# Editing a minibinder against an archaeal nascent polypeptide-associated complex protein

An exposed strand edge poses a particular chemical problem: its backbone amides and carbonyls want hydrogen-bonding partners in a precise register, while the side chains around it want a complementary surface. This site, on the nascent polypeptide-associated complex protein from Archaea, combines such an edge with a neighbouring leucine-rich helix.

Target sequence: MFPLSPRELRRQLRRLGISMNELSGVKSVVIDLGTEEIIITNPQVIVISGPGQQKIYQIVGTESKVPKEGVSEVKESITKVEFSEDDIKFVMEQGGVDRVTAIQALKEAGGDIAKALLIIEERKLGRS

Starting binder, 94 residues: HSSKNVYITVVPKNDKKKQKLSLLDTIAQFLKNKFPKSKEAEKLSKKIKKLIKKAMKKVEKKEEEDDDEKFNKMYSKILSDLLKLIKLARKENN

The binder's first strand pairs with the target strand from Lys55 to Gly61. Its first helix lies across the target's sheet, and its third helix meets target Leu9, Gln12, Leu13 and Leu16. Every structure and effect described here comes from computer prediction, and none is measured. All edits are in the binder, and each variant is made from the best design so far.

## 1. K34G and S76T

Binder Lys34, in the first helix, hydrogen-bonds to the backbone of target Pro51, while Ser76 in the third helix has no steady contact. Predicted affinity after these edits stands far below that of the starting design, which stays in place.

The model no longer docks the binder with confidence. Glycine removes the bonding side chain and tends to loosen helices, so it is the likelier cause, though S76T is not tested separately.

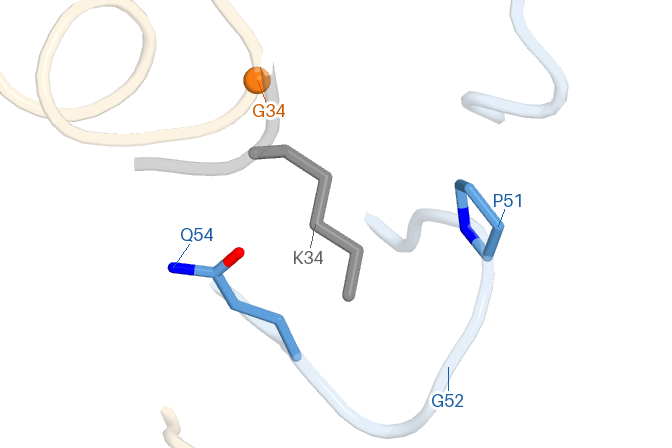
K34G near target Pro51, Gly52 and Gln54, with the variant laid onto the earlier pose, the old side chain gray, the new residue orange and target residues blue. Dashes in these pictures mark polar contacts in a single prediction; a bond that most other predictions lack is treated as absent in the text.

## 2. T26N

Binder Thr26, in the first helix, packs against target Ile48 and Ile56. In the modelled complex, this variant binds more favorably than the starting design and becomes the best design so far.

Asn26 gives up Ile48, keeps Ile56 and adds a hydrogen bond to target Gln58. Nearby contacts shift too, with binder Leu23 bonding to that glutamine through its backbone and Ile27 reaching target Met20. The amide probably suits a spot where hydrophobic surface meets a polar side chain, and losing threonine's beta branch may also ease the helix.

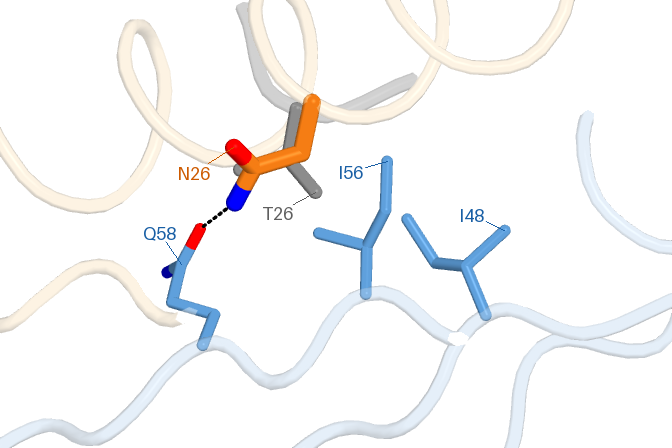
T26N with target Ile48, Ile56 and Gln58.

## 3. Q19H

Earlier in that helix, binder Gln19 rests on target Val60 and bonds through its backbone to target Gln58. Q19H is predicted to hinder binding and is dropped.

Histidine keeps these contacts, but binder Lys13 loses its hydrogen bond to the backbone of target Asn42. The stiffer ring may disturb the adjoining loop.

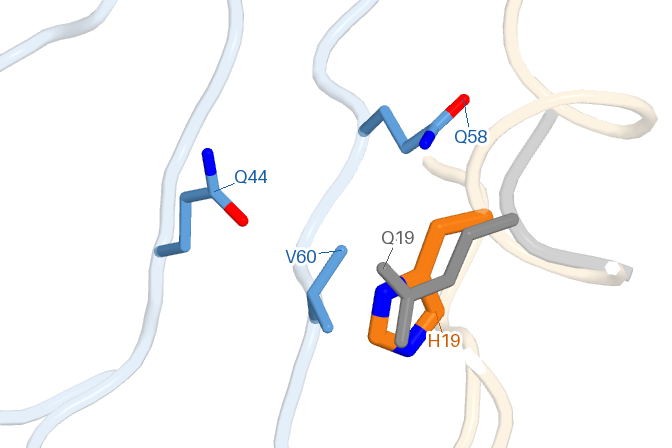
Q19H with target Gln44, Gln58 and Val60.

## 4. S2N

Binder Ser2 sits in the N-terminal loop without a steady target contact. Computed affinity after S2N stands about level with that of the best design so far, and the edit is not kept.

Asparagine finds no partner either, as one might expect for a polar exchange outside the interface.

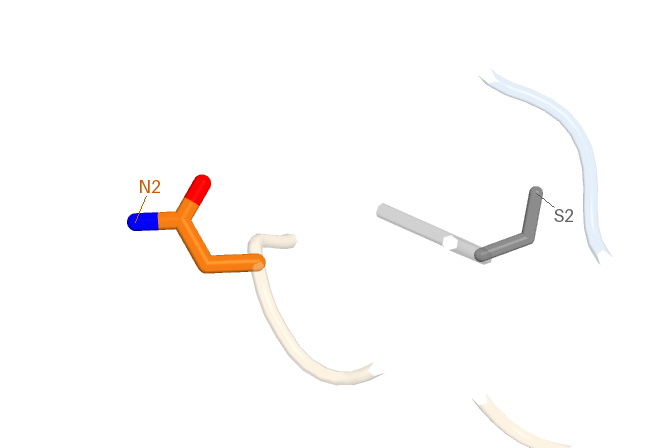
S2N, with the old binder laid onto the new pose and no target residue close enough to draw.

## 5. V10A and L79F

Binder Val10, on the pairing strand, packs against target Ile40, and Leu79 in the third helix lies on target Leu4 and Leu9. The variant is modelled as binding less favorably than the best design so far and is set aside.

Phe79 keeps the leucine's partners, but Ala10 loses Ile40 and only grazes target Ile59. Binder Ser22 also loses its hydrogen bond to target Gln58. Reduced hydrophobic packing at position 10 is a plausible cause, though the phenylalanine may contribute.

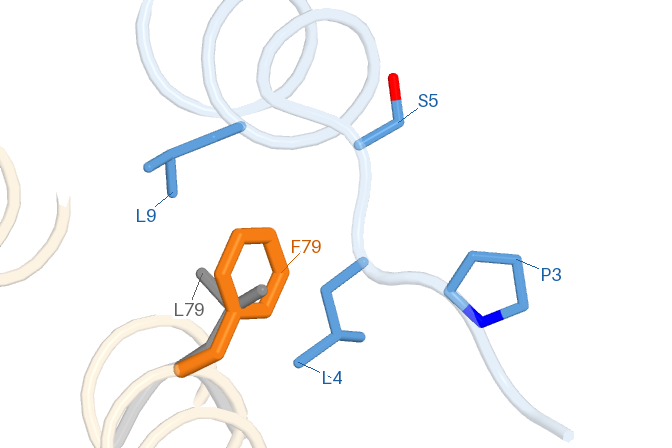
L79F with target Pro3, Leu4, Ser5 and Leu9.

## 6. N5L, N33T and F35L

Binder Asn5 lies against target Gln54, and Asn33, late in the first helix, brushes target Gln53 and Gln54. Phe35, in the following loop, covers target Leu16. Together the edits are predicted to hinder binding severely, and none is kept.

No reliable pose emerges, so contacts cannot explain the loss. A beta-branched residue in the helix and the removal of an aromatic ring are both candidates.

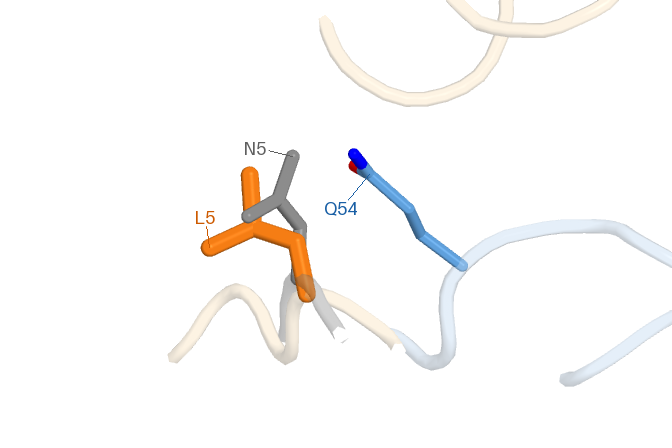
N5L beside target Gln54.

## 7. P12L and F35Y

Binder Pro12, just past the strand, lightly touches target Val60 and Gly61, while Phe35 sits on target Leu16. Predicted affinity falls below that of the best design so far, so both edits are discarded.

The new residues keep the old partners. However, binder Lys13 trades its bond to target Asn42 for a backbone bond to target Gly61, and binder Ser22 lets go of target Gln58. Removing proline may reshape the loop, or the tyrosine hydroxyl may sit poorly in hydrophobic surroundings.

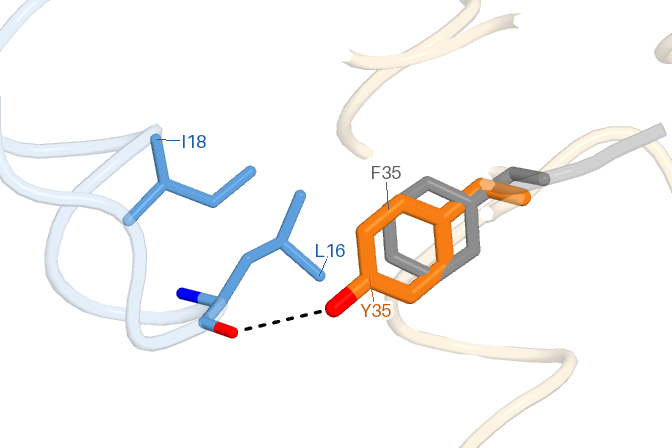
F35Y with target Leu16 and Ile18.

## 8. L23Q, L79I and I86W

Binder Leu23 packs on target Met20, Ile46 and Gln58, and also bonds to that glutamine through its backbone. Leu79 meets target Leu4 and Leu9, and Ile86 fits against target Gln12, Leu13 and Leu16. In the model, this variant binds far less favorably than the best design so far and is dropped.

Its placement on the target is uncertain. Glutamine brings a polar group into a largely hydrophobic patch and tryptophan may crowd the target helix, but neither effect is isolated.

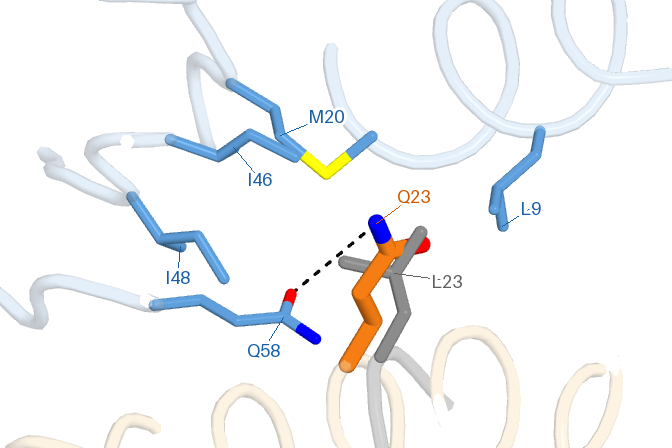
L23Q with target Leu9, Met20, Ile46, Ile48 and Gln58.

## 9. T9E, V11I and N33T

Binder Thr9 pairs through its backbone with target Tyr57 and Ile59. Val11 continues the pairing with target Ile59 and Gly61 and packs on target Gln58, while Asn33 skims target Gln53 and Gln54. The combination is expected to hinder binding and is not carried forward.

The strand's hydrogen bonds survive, and Thr33 just reaches target Gln53, but the bond from binder Ser22 to target Gln58 again disappears. Glutamate favors strands less than threonine does, which may matter, though the contacts single out no edit.

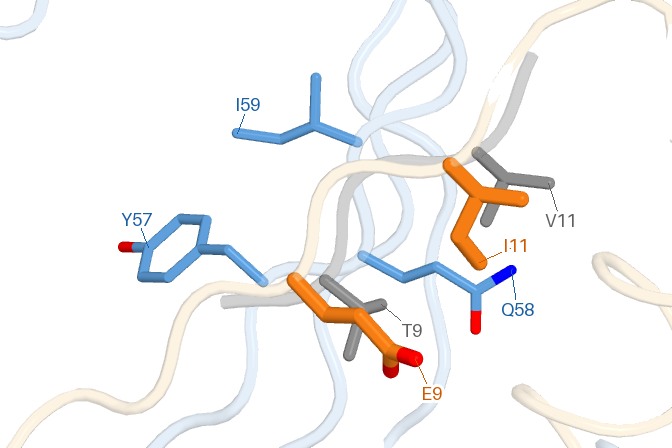
V11I and T9E with target Tyr57, Gln58 and Ile59.

## 10. S2T and R90E

Binder Ser2 is off the interface, whereas Arg90 in the third helix packs on target Leu16 close to the like charge of target Arg15. Predicted affinity stays about level with that of the best design so far, and neither edit is kept.

Thr2 makes no steady contact, and Glu90 forms a salt bridge with Arg15 while still touching Leu16. An exposed ion pair may gain little over the same charges solvated by water.

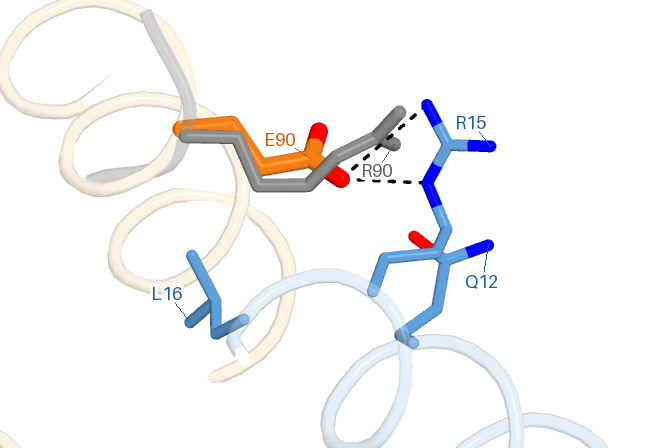
R90E with target Gln12, Arg15 and Leu16.

## 11. T9V, F30W and F35A

Binder Thr9 pairs with target Tyr57 and Ile59. Phe30, in the first helix, nests among target Ile18, Ile48, Ser49, Gln53 and Ile56, and Phe35 covers target Leu16. The modelled variant binds much less favorably than the best design so far and is discarded.

Trp30 keeps the ring's partners and adds target Gly50, but Val9 loses the bond to Tyr57 and Ala35 has no steady contact. Frayed pairing and lost packing probably outweigh anything the larger ring offers, and the ring itself may strain the fit.

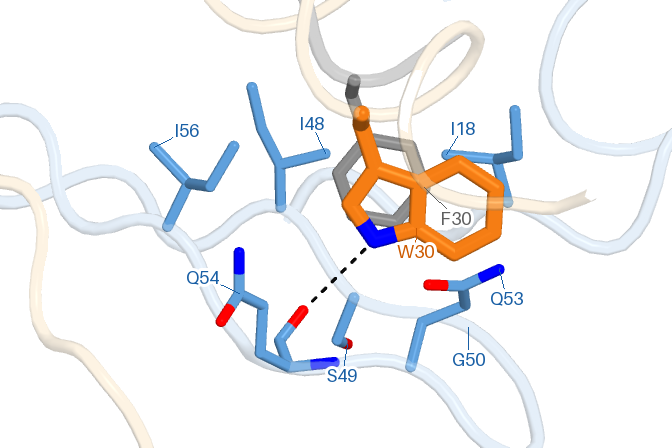
F30W with target Ile18, Ile48, Ser49, Gly50, Gln53, Gln54 and Ile56.

## 12. Y7I, V10I and R90Y

Binder Tyr7 pairs with target Lys55 and Tyr57 and packs on target Gln54 and Ile56. Val10 touches target Ile40, and Arg90 lies on target Leu16 near Arg15. These edits are predicted to help binding, and all three join T26N in the best design so far.

Ile7 preserves the pairing and the Ile56 contact, Ile10 keeps Ile40 and extends to target Glu63, and Tyr90 packs on Arg15 and Leu16. Binder Lys13 gains a backbone bond to target Gly61. Isoleucine suits a strand, and the extra bulk at position 10 fits the earlier loss with alanine. Charge relief alone seems an unlikely explanation, since the glutamate variant gained nothing. The credit cannot be divided among the edits.

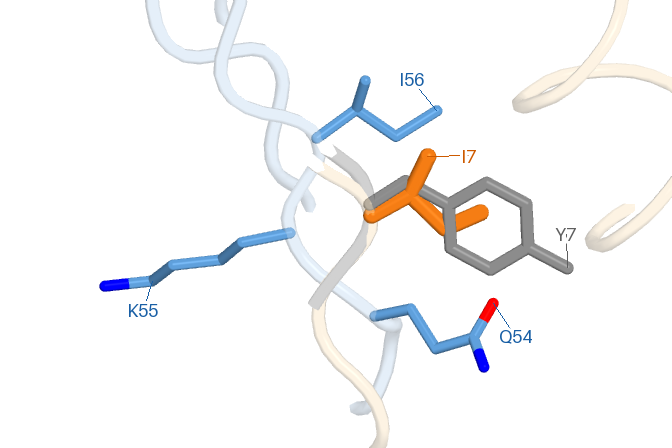
Y7I with target Gln54, Lys55 and Ile56.

## 13. V11I, L24R and L31H

Binder Val11 pairs with target Ile59 and Gly61 and rests on target Gln58. In the first helix, Leu24 grazes target Leu9, and Leu31 grazes target Leu13, Leu16 and Ile18. Computed affinity drops far below that of the best design so far, and the edits are abandoned.

The model finds no dependable arrangement. Ile11 kept the strand paired in variant 9, so suspicion falls on the polar replacements for the leucines, which may support the binder's fold or border the hydrophobic interface.

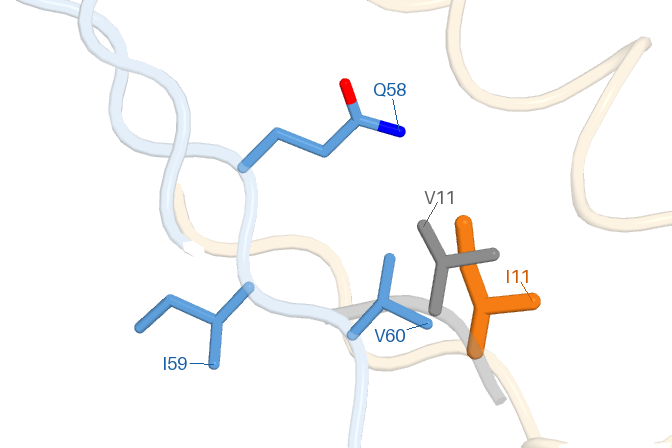
V11I with target Gln58, Ile59 and Val60.

## 14. S80T

Binder Ser80, in the third helix, has no steady target contact. The S80T variant is modelled as binding about as favorably as the best design so far and is not kept.

Threonine makes no lasting contact either. Neighbouring binder Leu79 slips off target Leu4, apparently at little cost.

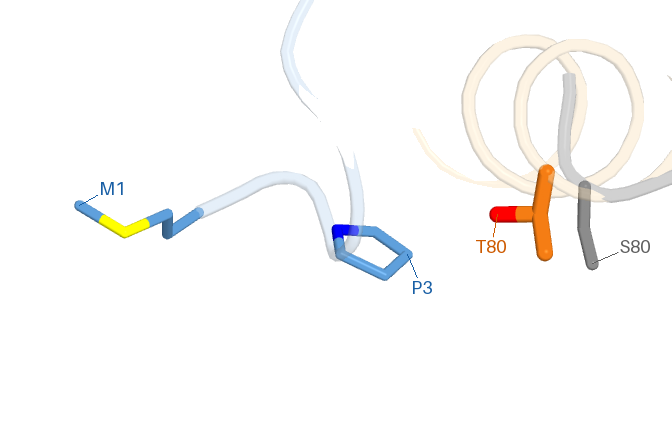
S80T near target Met1 and Pro3.

## 15. V6P and N33M

Binder Val6, just before the strand, packs on target Tyr57, and Asn33 makes only glancing contact with target Gln53 and Gln54. The pair is predicted to help binding, and both edits enter the best design so far.

Pro6 keeps Tyr57, while Met33 reaches target Ile56. Binder Asn5 now bonds to target Gln54 through its backbone, and binder Lys13 loses its backbone bond to target Gly61. Proline may steady the approach to the strand, and methionine offers a flexible hydrophobic chain that suits a helix better than asparagine or threonine. Either could account for the gain.

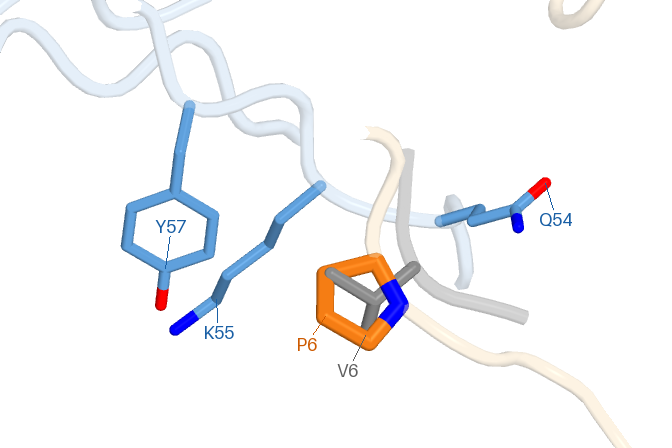
V6P with target Gln54, Lys55 and Tyr57.

## 16. L79M

Binder Leu79 now packs on target Leu4. Predicted affinity after L79M stands about level with that of the best design so far, so leucine stays.

Met79 reaches target Leu9 as well, and binder Thr9 gains a hydrogen bond to the backbone of target Tyr57. These additions bring no clear benefit, suggesting that the two flexible hydrophobic side chains serve equally here.

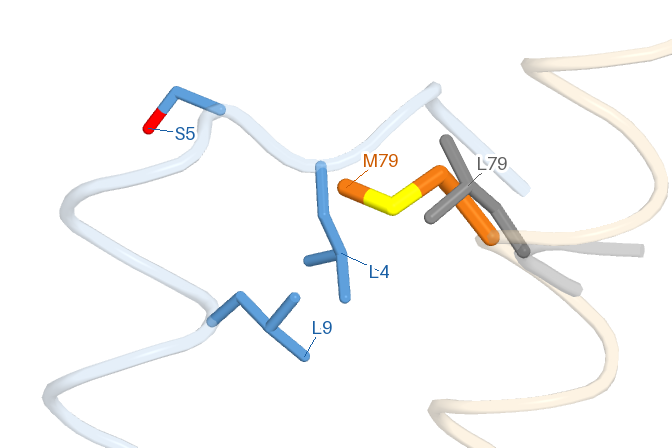
L79M with target Leu4, Ser5 and Leu9.

## 17. N5Q

Binder Asn5 hydrogen-bonds through its backbone to target Gln54. In the computed complex, the N5Q variant binds about as favorably as the best design so far and is not adopted.

Gln5 makes the same bond, which presumably depends little on the length of the side chain.

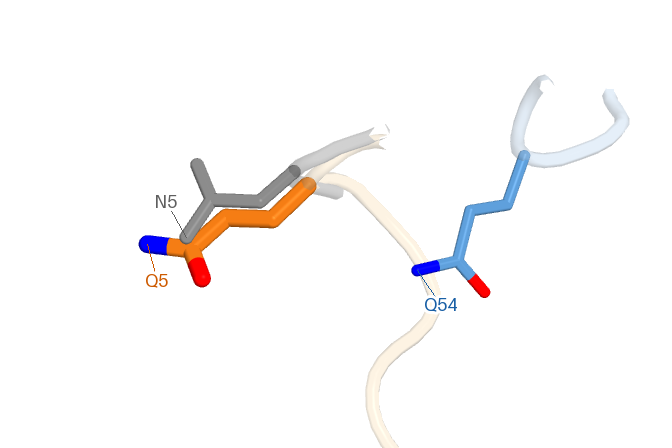
N5Q beside target Gln54.

## What the target wants from a binder

The best design overall is variant 15, carrying V6P, Y7I, V10I, T26N, N33M and R90Y. Its modelled interface is confident, and it is predicted to bind far better than the start.

Final sequence: HSSKNPIITIVPKNDKKKQKLSLLDNIAQFLKMKFPKSKEAEKLSKKIKKLIKKAMKKVEKKEEEDDDEKFNKMYSKILSDLLKLIKLAYKENN

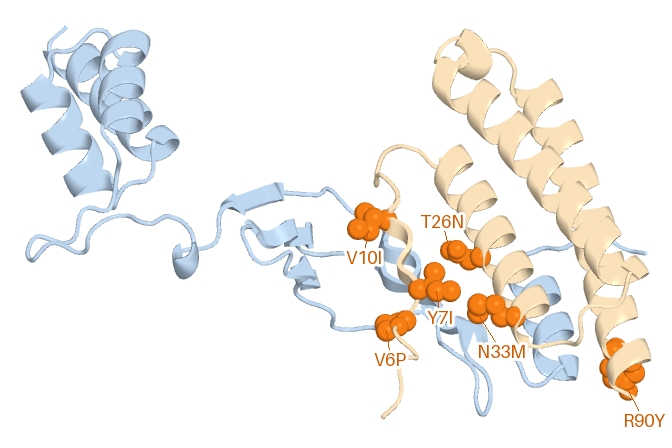
The final complex, with the target pale blue, the binder pale orange and side chains that differ from the start as orange spheres.

The predictions favor a binder strand whose positions 7, 9 and 11 pair with the target edge from Lys55 to Gly61. Beta-branched residues suit this strand, with threonine retained at 9 and isoleucine at 10 covering target Ile40. Proline fits just ahead of it, against target Tyr57.

Along the binder's first helix, they favor polar partners for target Gln58, namely Ser22 and especially Asn26, the one gain traced to a single edit. Glutamine is preferred to histidine at 19. Around these, binder Leu23, Ile27, Phe30 and Met33 cover the hydrophobic surface formed by target Met20, Ile18, Ile48 and Ile56. Binder Phe35, Ile86 and Tyr90 gather on target Leu16, where a salt bridge to the adjacent Arg15 brings no evident advantage. Binder positions 2, 5, 79 and 80 accept the conservative changes Asn or Thr, Gln, Met and Thr, respectively.

The predictions argue against polar residues in place of binder Leu23, Leu24 or Leu31, glycine at 34, alanine at 10 and replacing Phe35. Those warnings all come from combined edits, so they mark likely risks whose individual costs remain unknown.